Q: The target is an AMP-binding protein from Nocardia.

Target sequence: MSTDSVAAVRGWLAHPSLETGVYLADEADGWDYRSYADLADLTWSVAAVLRARGLTGGDGACVIMPTGFSCVAAFYAVWACGGVFTPVAPPMFGDLTQYVEHVAAILAQADPRLVVTSPDFEPLVRQAMMAAGRVDEPVVIGGAESPAELAVGGRVFAVAGECALLQFTSGSTGTPRGVRVSWPNLA

Starting minibinder: SYTDDLKKLAKKHGVKLKIIKIPYSDEDDIIIFMFVDKDGDFLFGWSSEDISIEEIDKKIEALQ

Folding the sequences together gives this model.
């Protein structure tokens, strides 16, 4: 396994800047700011939840969340746990029943260890998980399963498998197709 | 307003309305409208104001 490629992707999370960070648009047409240190704190809190739910190295996690700090934290938390990140686009246009069917097809094919979502999308994601025949609960970031702060000593990267990313595309026919991206190809 | 009418339908049928804004571009958001039942389970949803209040009313009733 390529430790240099893994380290390059994880670098900011190991040594986060207090002075630089990320700006995202907020609900009031302004910008919401988080330093990399603040984002790292959130990321490690999410990682603790994923570990408690059984995510280990090489495991897949499907993340179905709107773009935002929680989404960024979730995807790096999957990678901190050594997992395979599977982004699933939020609903965009049209009938949400068809979206549920689409997500169910992705979940059936990806067969992730965990499904991660936000409170707003939880009803849709629960429906898709049931339609895929799953019996587990989603991990909801920002809901009742709010992360507890980890002690600093708990911030340990898990050993990653060869795959970093499993990305699905939806064709015009609705059959999703998975593309696997290894850690060397991300670097 | 469309939203006010949807809130009235939610009350009429004993269901919950969720409105979700998703950033789409610098100038636009996507607005998702969703009804969930009293237990929080998904009923149906859509992403535009193209569906009339009358059609929505009938759809909620059929799913109850």
């Amino acid at each position: 396994m390529s430790t240099d490629s893994v380290a390059a992707v994880r670098g900011w999370l190991a040594h986060p800047s207090l002075e630089t960070g990320v700006y995202l648009a907020d609900e009031a047409d302004g910008w919401d700011y988080r330093s990399y240190a603040d984002l790292a704190d959130l990321t490690w809190s999410v990682a603790a939840v994923l570990r408690a739910r059984g995510l280990t190295g090489g495991d897949g996690a499907c993340v179905i969340m709107p773009t935002g700090f929680s989404c960024v934290a979730a995807f790096y938390a999957v990678w901190a746990c050594g997992g395979v990140f599977t982004p699933v686009a939020p609903p965009m246009f049209g009938d949400l029943t068809q979206y549920v069917e689409h997500v169910a097809a992705i979940l059936a094919q990806a067969d992730p260890r965990l499904v991660v979502t936000s409170p707003d999308f939880e009803p849709l994601v629960r429906q898709a998980m049931m339609a895929a025949g799953r019996v587990d609960e989603p991990v909801v970031i920002g809901g009742a399963e709010s992360p507890a702060e980890l002690a600093v000593g708990g911030r340990v990267f898990a050993v990653a498998g060869e795959c970093a990313l499993l990305q699905f595309t939806s064709g015009s026919t609705g059959t999703p197709r998975g593309v696997r991206v290894s850690w060397p190809n991300l670097a | 307003s469309y939203t006010d009418d949807l809130k009235k339908l939610a009350k009429k049928h004993g269901v919950k309305l969720k409105i979700i804004k998703i950033p789409y571009s610098d100038e636009d958001d996507i607005i998702i409208f969703m009804f969930v039942d009293k237990d929080g389970d998904f009923l149906f949803g859509w992403s535009s104001e193209d569906i009339s209040i009358e059609e929505i009313d009938k759809k909620i009733e059929a799913l109850q």

A: The structures and binding effects here are all model predictions, and experiments might show something different.

Q: The first candidate makes three substitutions in the binder: Ile20Lys, Met34Trp and Gly40Trp. What happens?

A: Ile20, on the first strand, rests against target Asp120 and Phe121. Met34, on the second, meets target Leu124, and loop residue Gly40 grazes target Pro123. The result is a large predicted loss against the starting design, which remains the reference. No reliable binding arrangement emerges. Added charge or bulk may disrupt the packing, but the three effects cannot be separated.

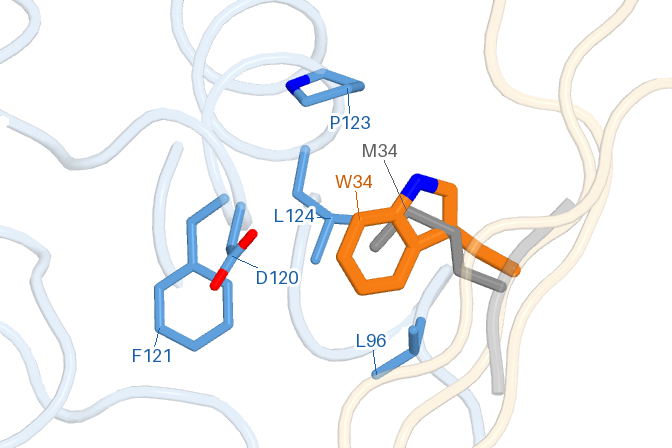
Met34Trp, with the old side chain in gray, the new one in orange, and target residues including Leu96, Pro123 and Leu124 in blue. The close-ups each come from a single predicted structure, whose polar contacts are dashed; the discussion ignores those that don't recur across predictions.

Q: What about Phe42Ile?

A: Binder Phe42 reaches from a loop to target Leu96, Pro123, Leu124 and Gln127, a mostly nonpolar helical patch. Predicted affinity decreases sharply, and the binder's position becomes uncertain. Isoleucine is also hydrophobic, so the patch probably depends on the ring's reach or shape as well.

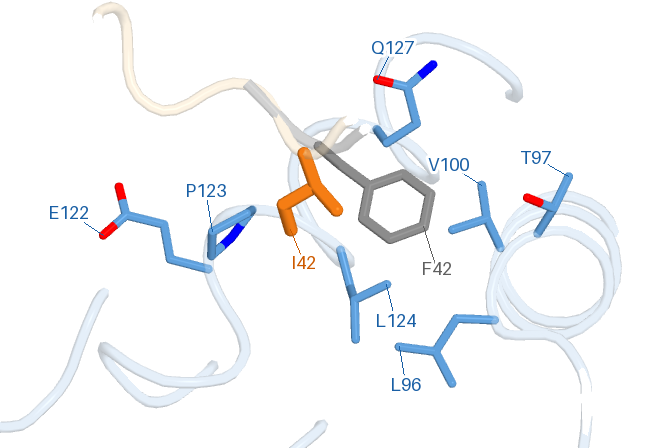
Phe42Ile laid onto the reference pose, near target Leu96, Pro123, Leu124 and Gln127.

Q: And Lys18Glu, Gly40Ile and Phe42Tyr together?

A: Lys18, on the binder's first strand, lies against target Asp120 and Pro123. Gly40 skims that proline, and Phe42 covers the helical patch. This is a large predicted loss, with no dependable structure to inspect. Glutamate might repel target Asp120, or tyrosine's hydroxyl might be hard to bury, but no substitution is isolated.

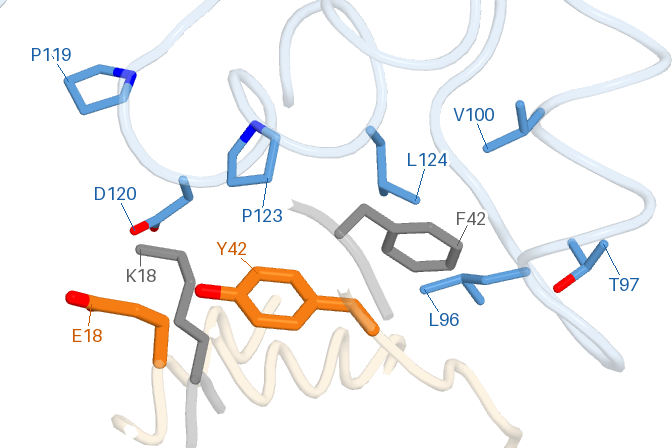
Phe42Tyr and Lys18Glu overlaid on the reference pose, with target Leu96, Asp120, Pro123 and Leu124.

Q: How does Phe42His fare?

A: It replaces the ring lying against target Leu96 and Leu124, and predicted affinity decreases greatly. The binder cannot be placed with confidence. Histidine is aromatic but smaller and more polar, which suggests that a flat ring alone is insufficient.

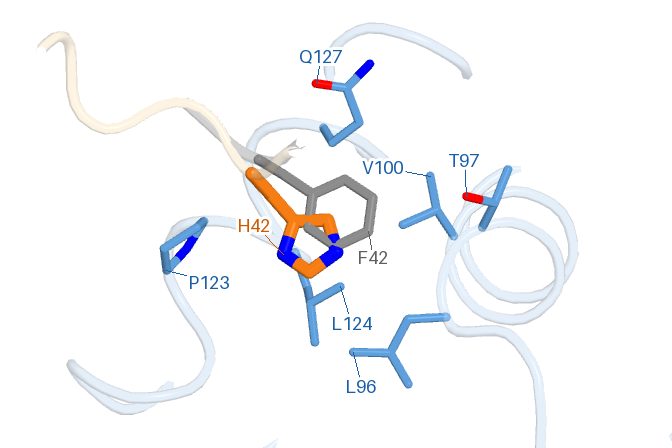
Phe42His set on the reference pose, beside target Leu96, Pro123 and Leu124.

Q: What does Phe42Asn do?

A: It removes the same ring from target Pro123 and its neighbors. A large predicted loss follows, leaving the new contacts uncertain. A short, polar amide is probably a poor cover for leucine and proline.

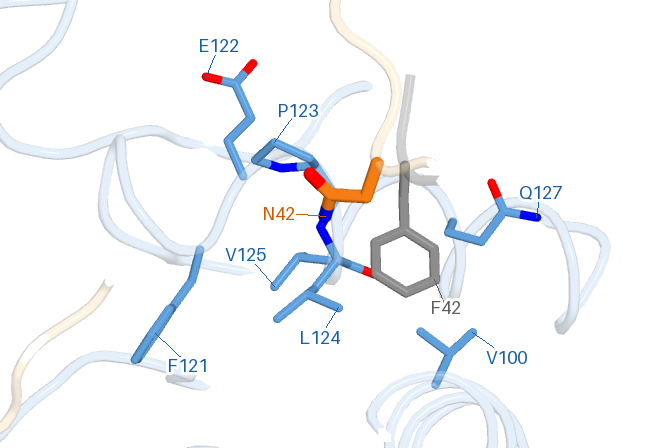
Phe42Asn superimposed on the reference pose, with target Pro123, Leu124 and Gln127.

Q: And Phe42Met?

A: Again the starting point is phenylalanine touching target Leu96, Pro123, Leu124 and Gln127. Predicted affinity decreases, though less than with the earlier replacements. Met42 keeps Pro123 and Leu124 and forms a backbone hydrogen bond to Gln127, but misses Leu96, while binder Met34 loses target Leu124. A long, flexible, nonpolar chain seems to imitate the ring only in part.

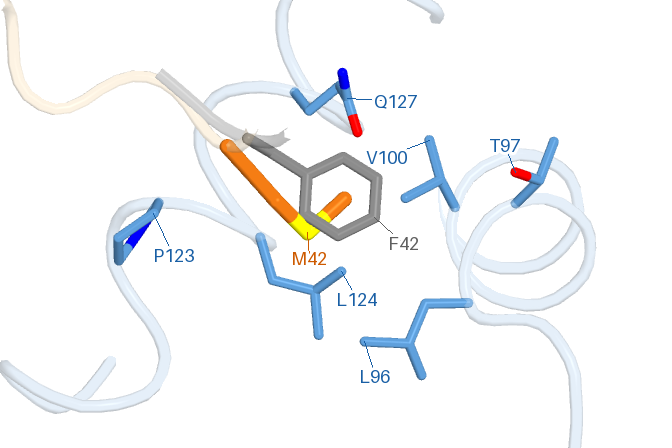
Phe42Met among target Leu96, Pro123, Leu124 and Gln127.

Q: What comes of Phe42Gln?

A: The phenyl ring on the helical patch gives way to an amide, for a large predicted loss. No trustworthy complex results. Glutamine is about as long as methionine, so the difference between them points to polarity as a problem here.

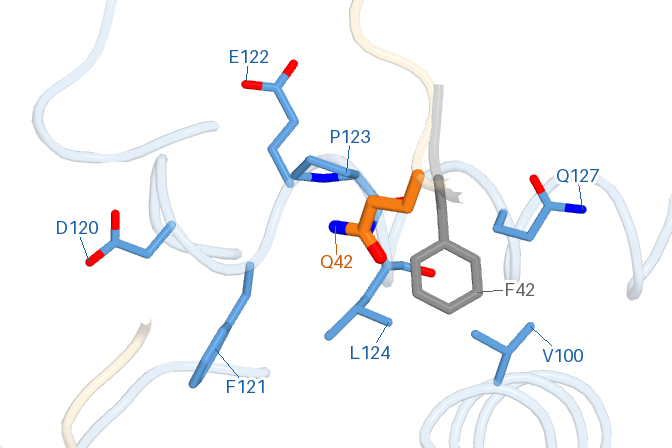
Phe42Gln laid over the reference pose, near target Pro123, Leu124 and Gln127.

Q: What happens with Gly45Ala?

A: Gly45, on the binder's third strand, forms a hydrogen bond with target Leu96, backbone to backbone. The substitution gives a predicted loss. Ala45 keeps the bond and adds packing against Leu96, and binder Lys59 gains a salt bridge to target Asp95. However, binder Tyr24 and Ile30 lose target Phe93, and binder Phe42 loses Leu96. Even a methyl group may shift the sheet enough to loosen packing elsewhere.

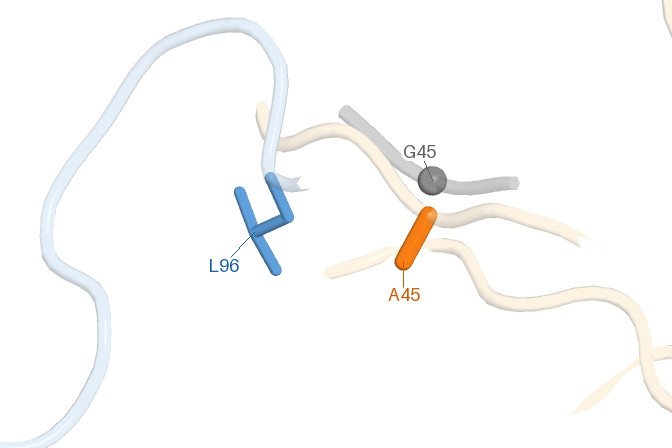
Gly45Ala next to target Leu96.

Q: How about Lys18Thr, Ile32Leu and Gly45Met?

A: Lys18 touches target Asp120 and Pro123, second-strand Ile32 touches target Pro91 and Leu96, and Gly45 pairs with that leucine's backbone. Predicted affinity decreases steeply, and the binder has no well-defined placement. Given the alanine result, crowding at position 45 is plausible, though the other substitutions may contribute.

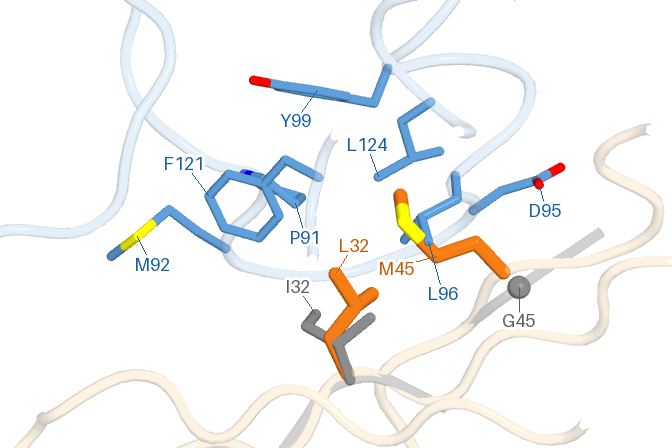
Gly45Met and Ile32Leu overlaid on the reference pose, with target Pro91, Asp95 and Leu96.

Q: What is the effect of Ile30Pro?

A: Ile30, on the binder's second strand, sits against target Met92 and Phe93. Predicted affinity is about the same, so the starting design is still the reference. Pro30 only brushes Met92, and binder Tyr24 loses Phe93, while binder Ser47 gains a hydrogen bond to the Met92 backbone. These changes may offset each other, or the isoleucine may contribute little.

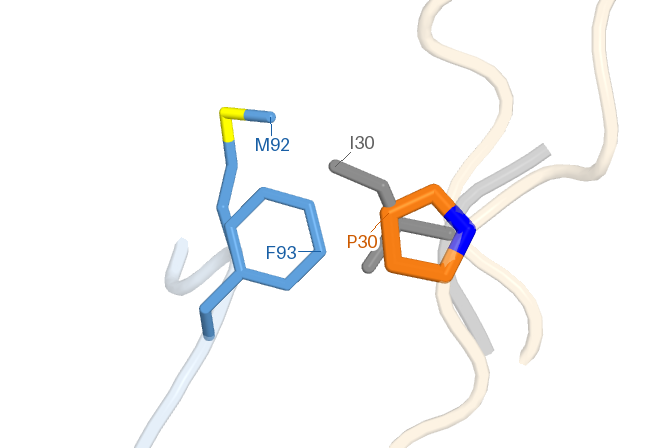
Ile30Pro beside target Met92 and Phe93.

Q: And Lys8Glu?

A: Lys8 is on the binder's first helix and has no lasting contact with the target. Reversing its charge leaves predicted affinity essentially unchanged, and the substitution is not kept. Glutamate also stays clear of the target, which probably explains the indifference.

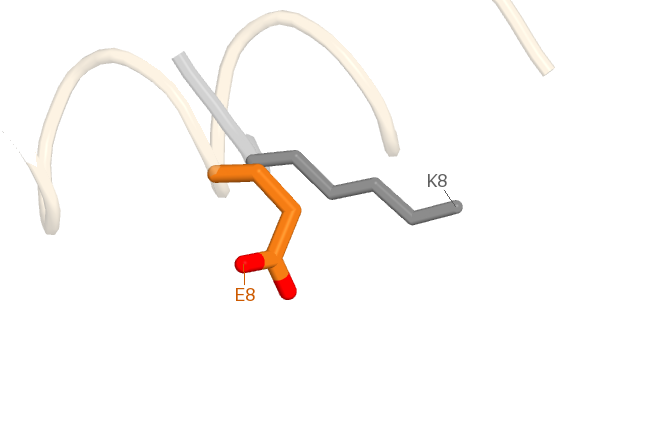
Lys8Glu, with no target residue near enough to draw.

Q: What does Ile22Met do?

A: Ile22, on the binder's first strand, contacts target Pro90 and Phe121. Predicted affinity increases, and this candidate becomes the reference. Met22 retains both partners and also reaches target Pro66, while binder Ser47 gains a hydrogen bond to the backbone of target Met92. That bond also appears with Ile30Pro without a net benefit, so the longer nonpolar reach is the likelier explanation.

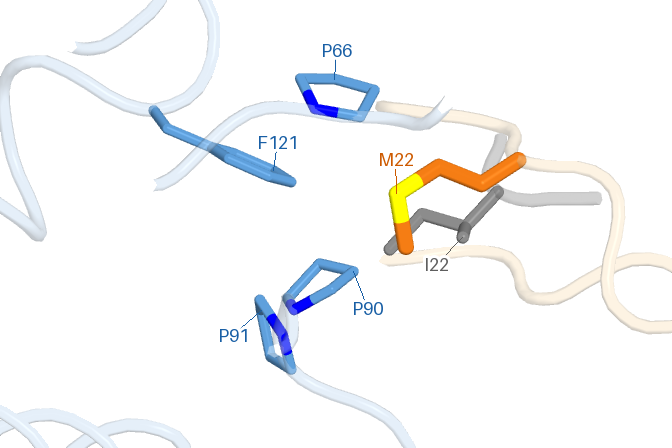
Ile22Met with target Pro66, Pro90, Pro91 and Phe121.

Q: With Met22 in place, how does Ile20Leu fare?

A: Ile20 lies along the same strand, against target Asp120 and Phe121. The outcome is a predicted loss, so isoleucine stays. Leu20 touches the same partners, but binder Lys18 loses Asp120 and binder Met22 loses target Pro66. Isoleucine branches next to the backbone, a shape that suits strands and may help hold these neighbors in position.

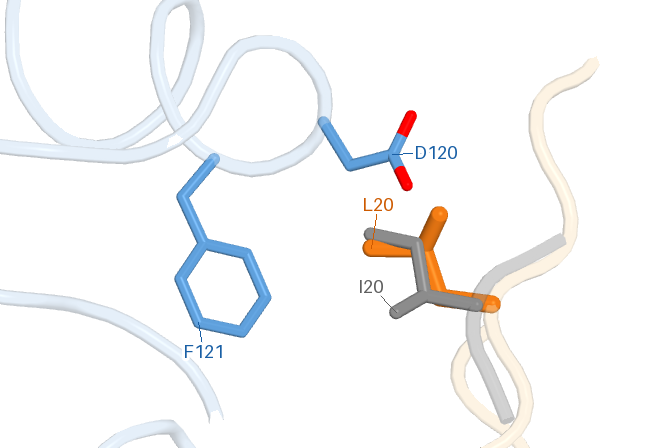
Ile20Leu against target Asp120 and Phe121.

Q: What about Ile32Val?

A: In the current reference, binder Ile32 meets target Pro91 and Phe121. Shortening it brings a predicted gain, and the reference now carries Met22 and Val32. Valine contacts target Leu96 instead. Binder Met34 also picks up Leu96, and binder Ser48 gains target Phe93 as binder Tyr24 loses it. The smaller side chain may let the sheet settle differently.

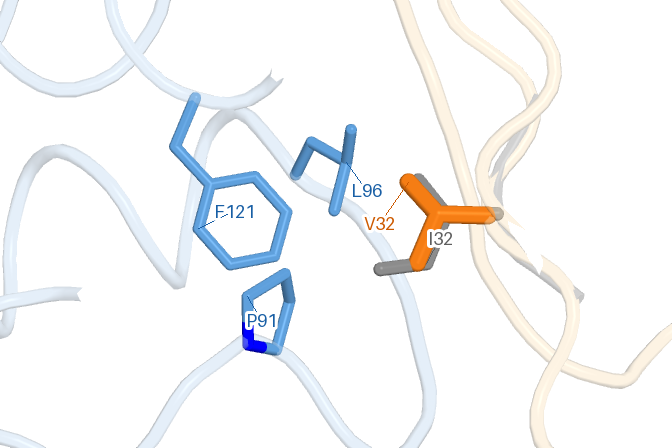
Ile32Val near target Pro91, Leu96 and Phe121.

Q: What happens with Lys21Tyr, Phe44Leu and Gly45Leu?

A: First-strand Lys21 touches target Glu27. On the third strand, Phe44 has no consistent target partner, and Gly45 bonds to the backbone of target Leu96. Predicted affinity decreases greatly, so the reference stands. The binder docks differently: Tyr21 meets target Gln167 and Thr169, Leu44 meets target Tyr23 and Trp31, and Leu45 pairs with the backbone of target Tyr23 and Ala25. Bulk at position 45 may block the original arrangement, although this candidate does not isolate it.

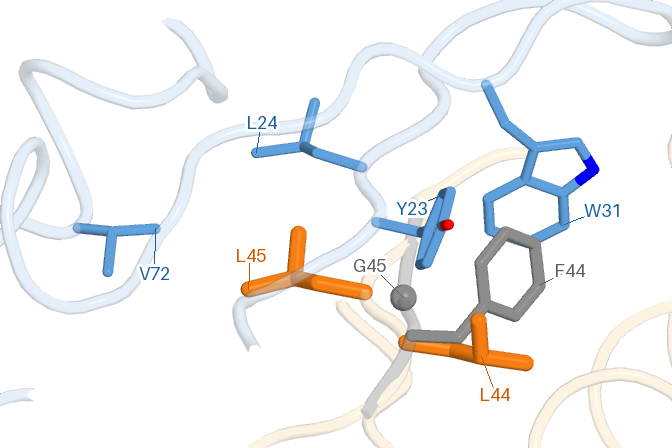
Gly45Leu and Phe44Leu, with the old binder laid onto the new pose beside target Tyr23, Leu24, Trp31 and Val72.

Q: And Asp26Phe, Val32Ile and Ser47Ala?

A: Asp26 is in a binder loop with no stable target contact, and Val32 touches target Leu96. Third-strand Ser47 leans on target Phe93 and hydrogen-bonds to the target backbone at Met92, Phe93 and Gly94. Together the substitutions give a predicted gain and a new reference.

Phe26 now lies against target Trp31, and the restored Ile32 contacts target Pro91, Leu96 and Phe121. Ala47 gives up the hydroxyl's bonds but keeps the Phe93 packing and the backbone bond with Gly94. Binder Pro23 gains a backbone hydrogen bond to target Thr67, while binder Met22 loses Phe121. The new aromatic pairing plausibly helps, but no single substitution can take the credit.

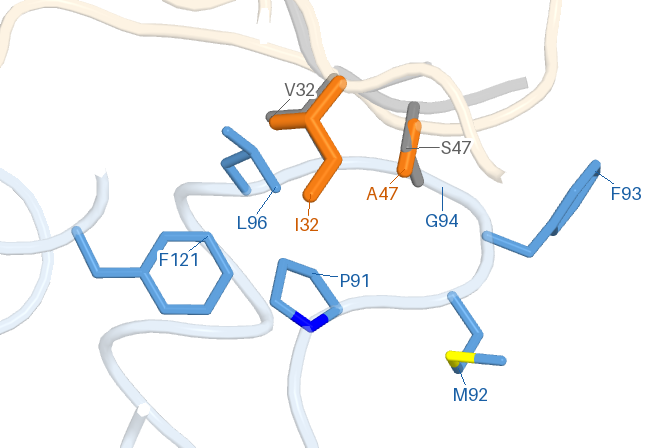
Ser47Ala and Val32Ile with target Pro91, Phe93, Gly94, Leu96 and Phe121.

Q: Which design is best overall?

A: That latest reference, which differs from the start by Ile22Met, Asp26Phe and Ser47Ala. It shows a large predicted gain over the starting design, and its interface is modelled with confidence.

Final sequence: SYTDDLKKLAKKHGVKLKIIKMPYSFEDDIIIFMFVDKDGDFLFGWASEDISIEEIDKKIEALQ

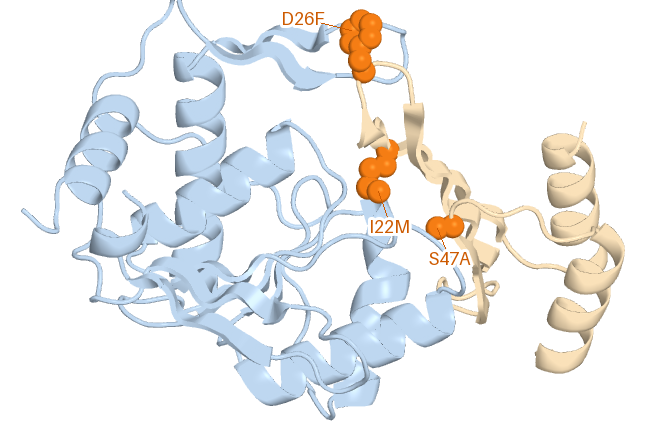
The whole final complex, with the target in pale blue, the binder in pale orange, and the side chains from Ile22Met, Asp26Phe and Ser47Ala as orange spheres.

Q: What does this target want from a binder?

A: The predictions favor a largely nonpolar sheet face, with an edge that bonds to the target backbone at Gly94 and Leu96. Binder positions 47 and 45 supply those bonds. Alanine serves at 47, while 45 does best as glycine. Position 42 favors phenylalanine, which covers the patch around target Pro123 and Leu124 alongside binder Met34 and Val36.

On the binder's first strand, the predictions prefer isoleucine at 20 against target Phe121 and methionine at 22 reaching target Pro66 and Pro90, with Lys18 retained beside target Asp120. Position 32 takes valine or isoleucine, perhaps depending on its neighbors. Phenylalanine at 26 extends the interface to target Trp31, though its separate value is unknown.

The predictions disfavor polar or short branched side chains at 42, added bulk at 45 and leucine at 20. They also suggest judging the whole interface, since a substitution can keep or add local contacts while undoing packing elsewhere.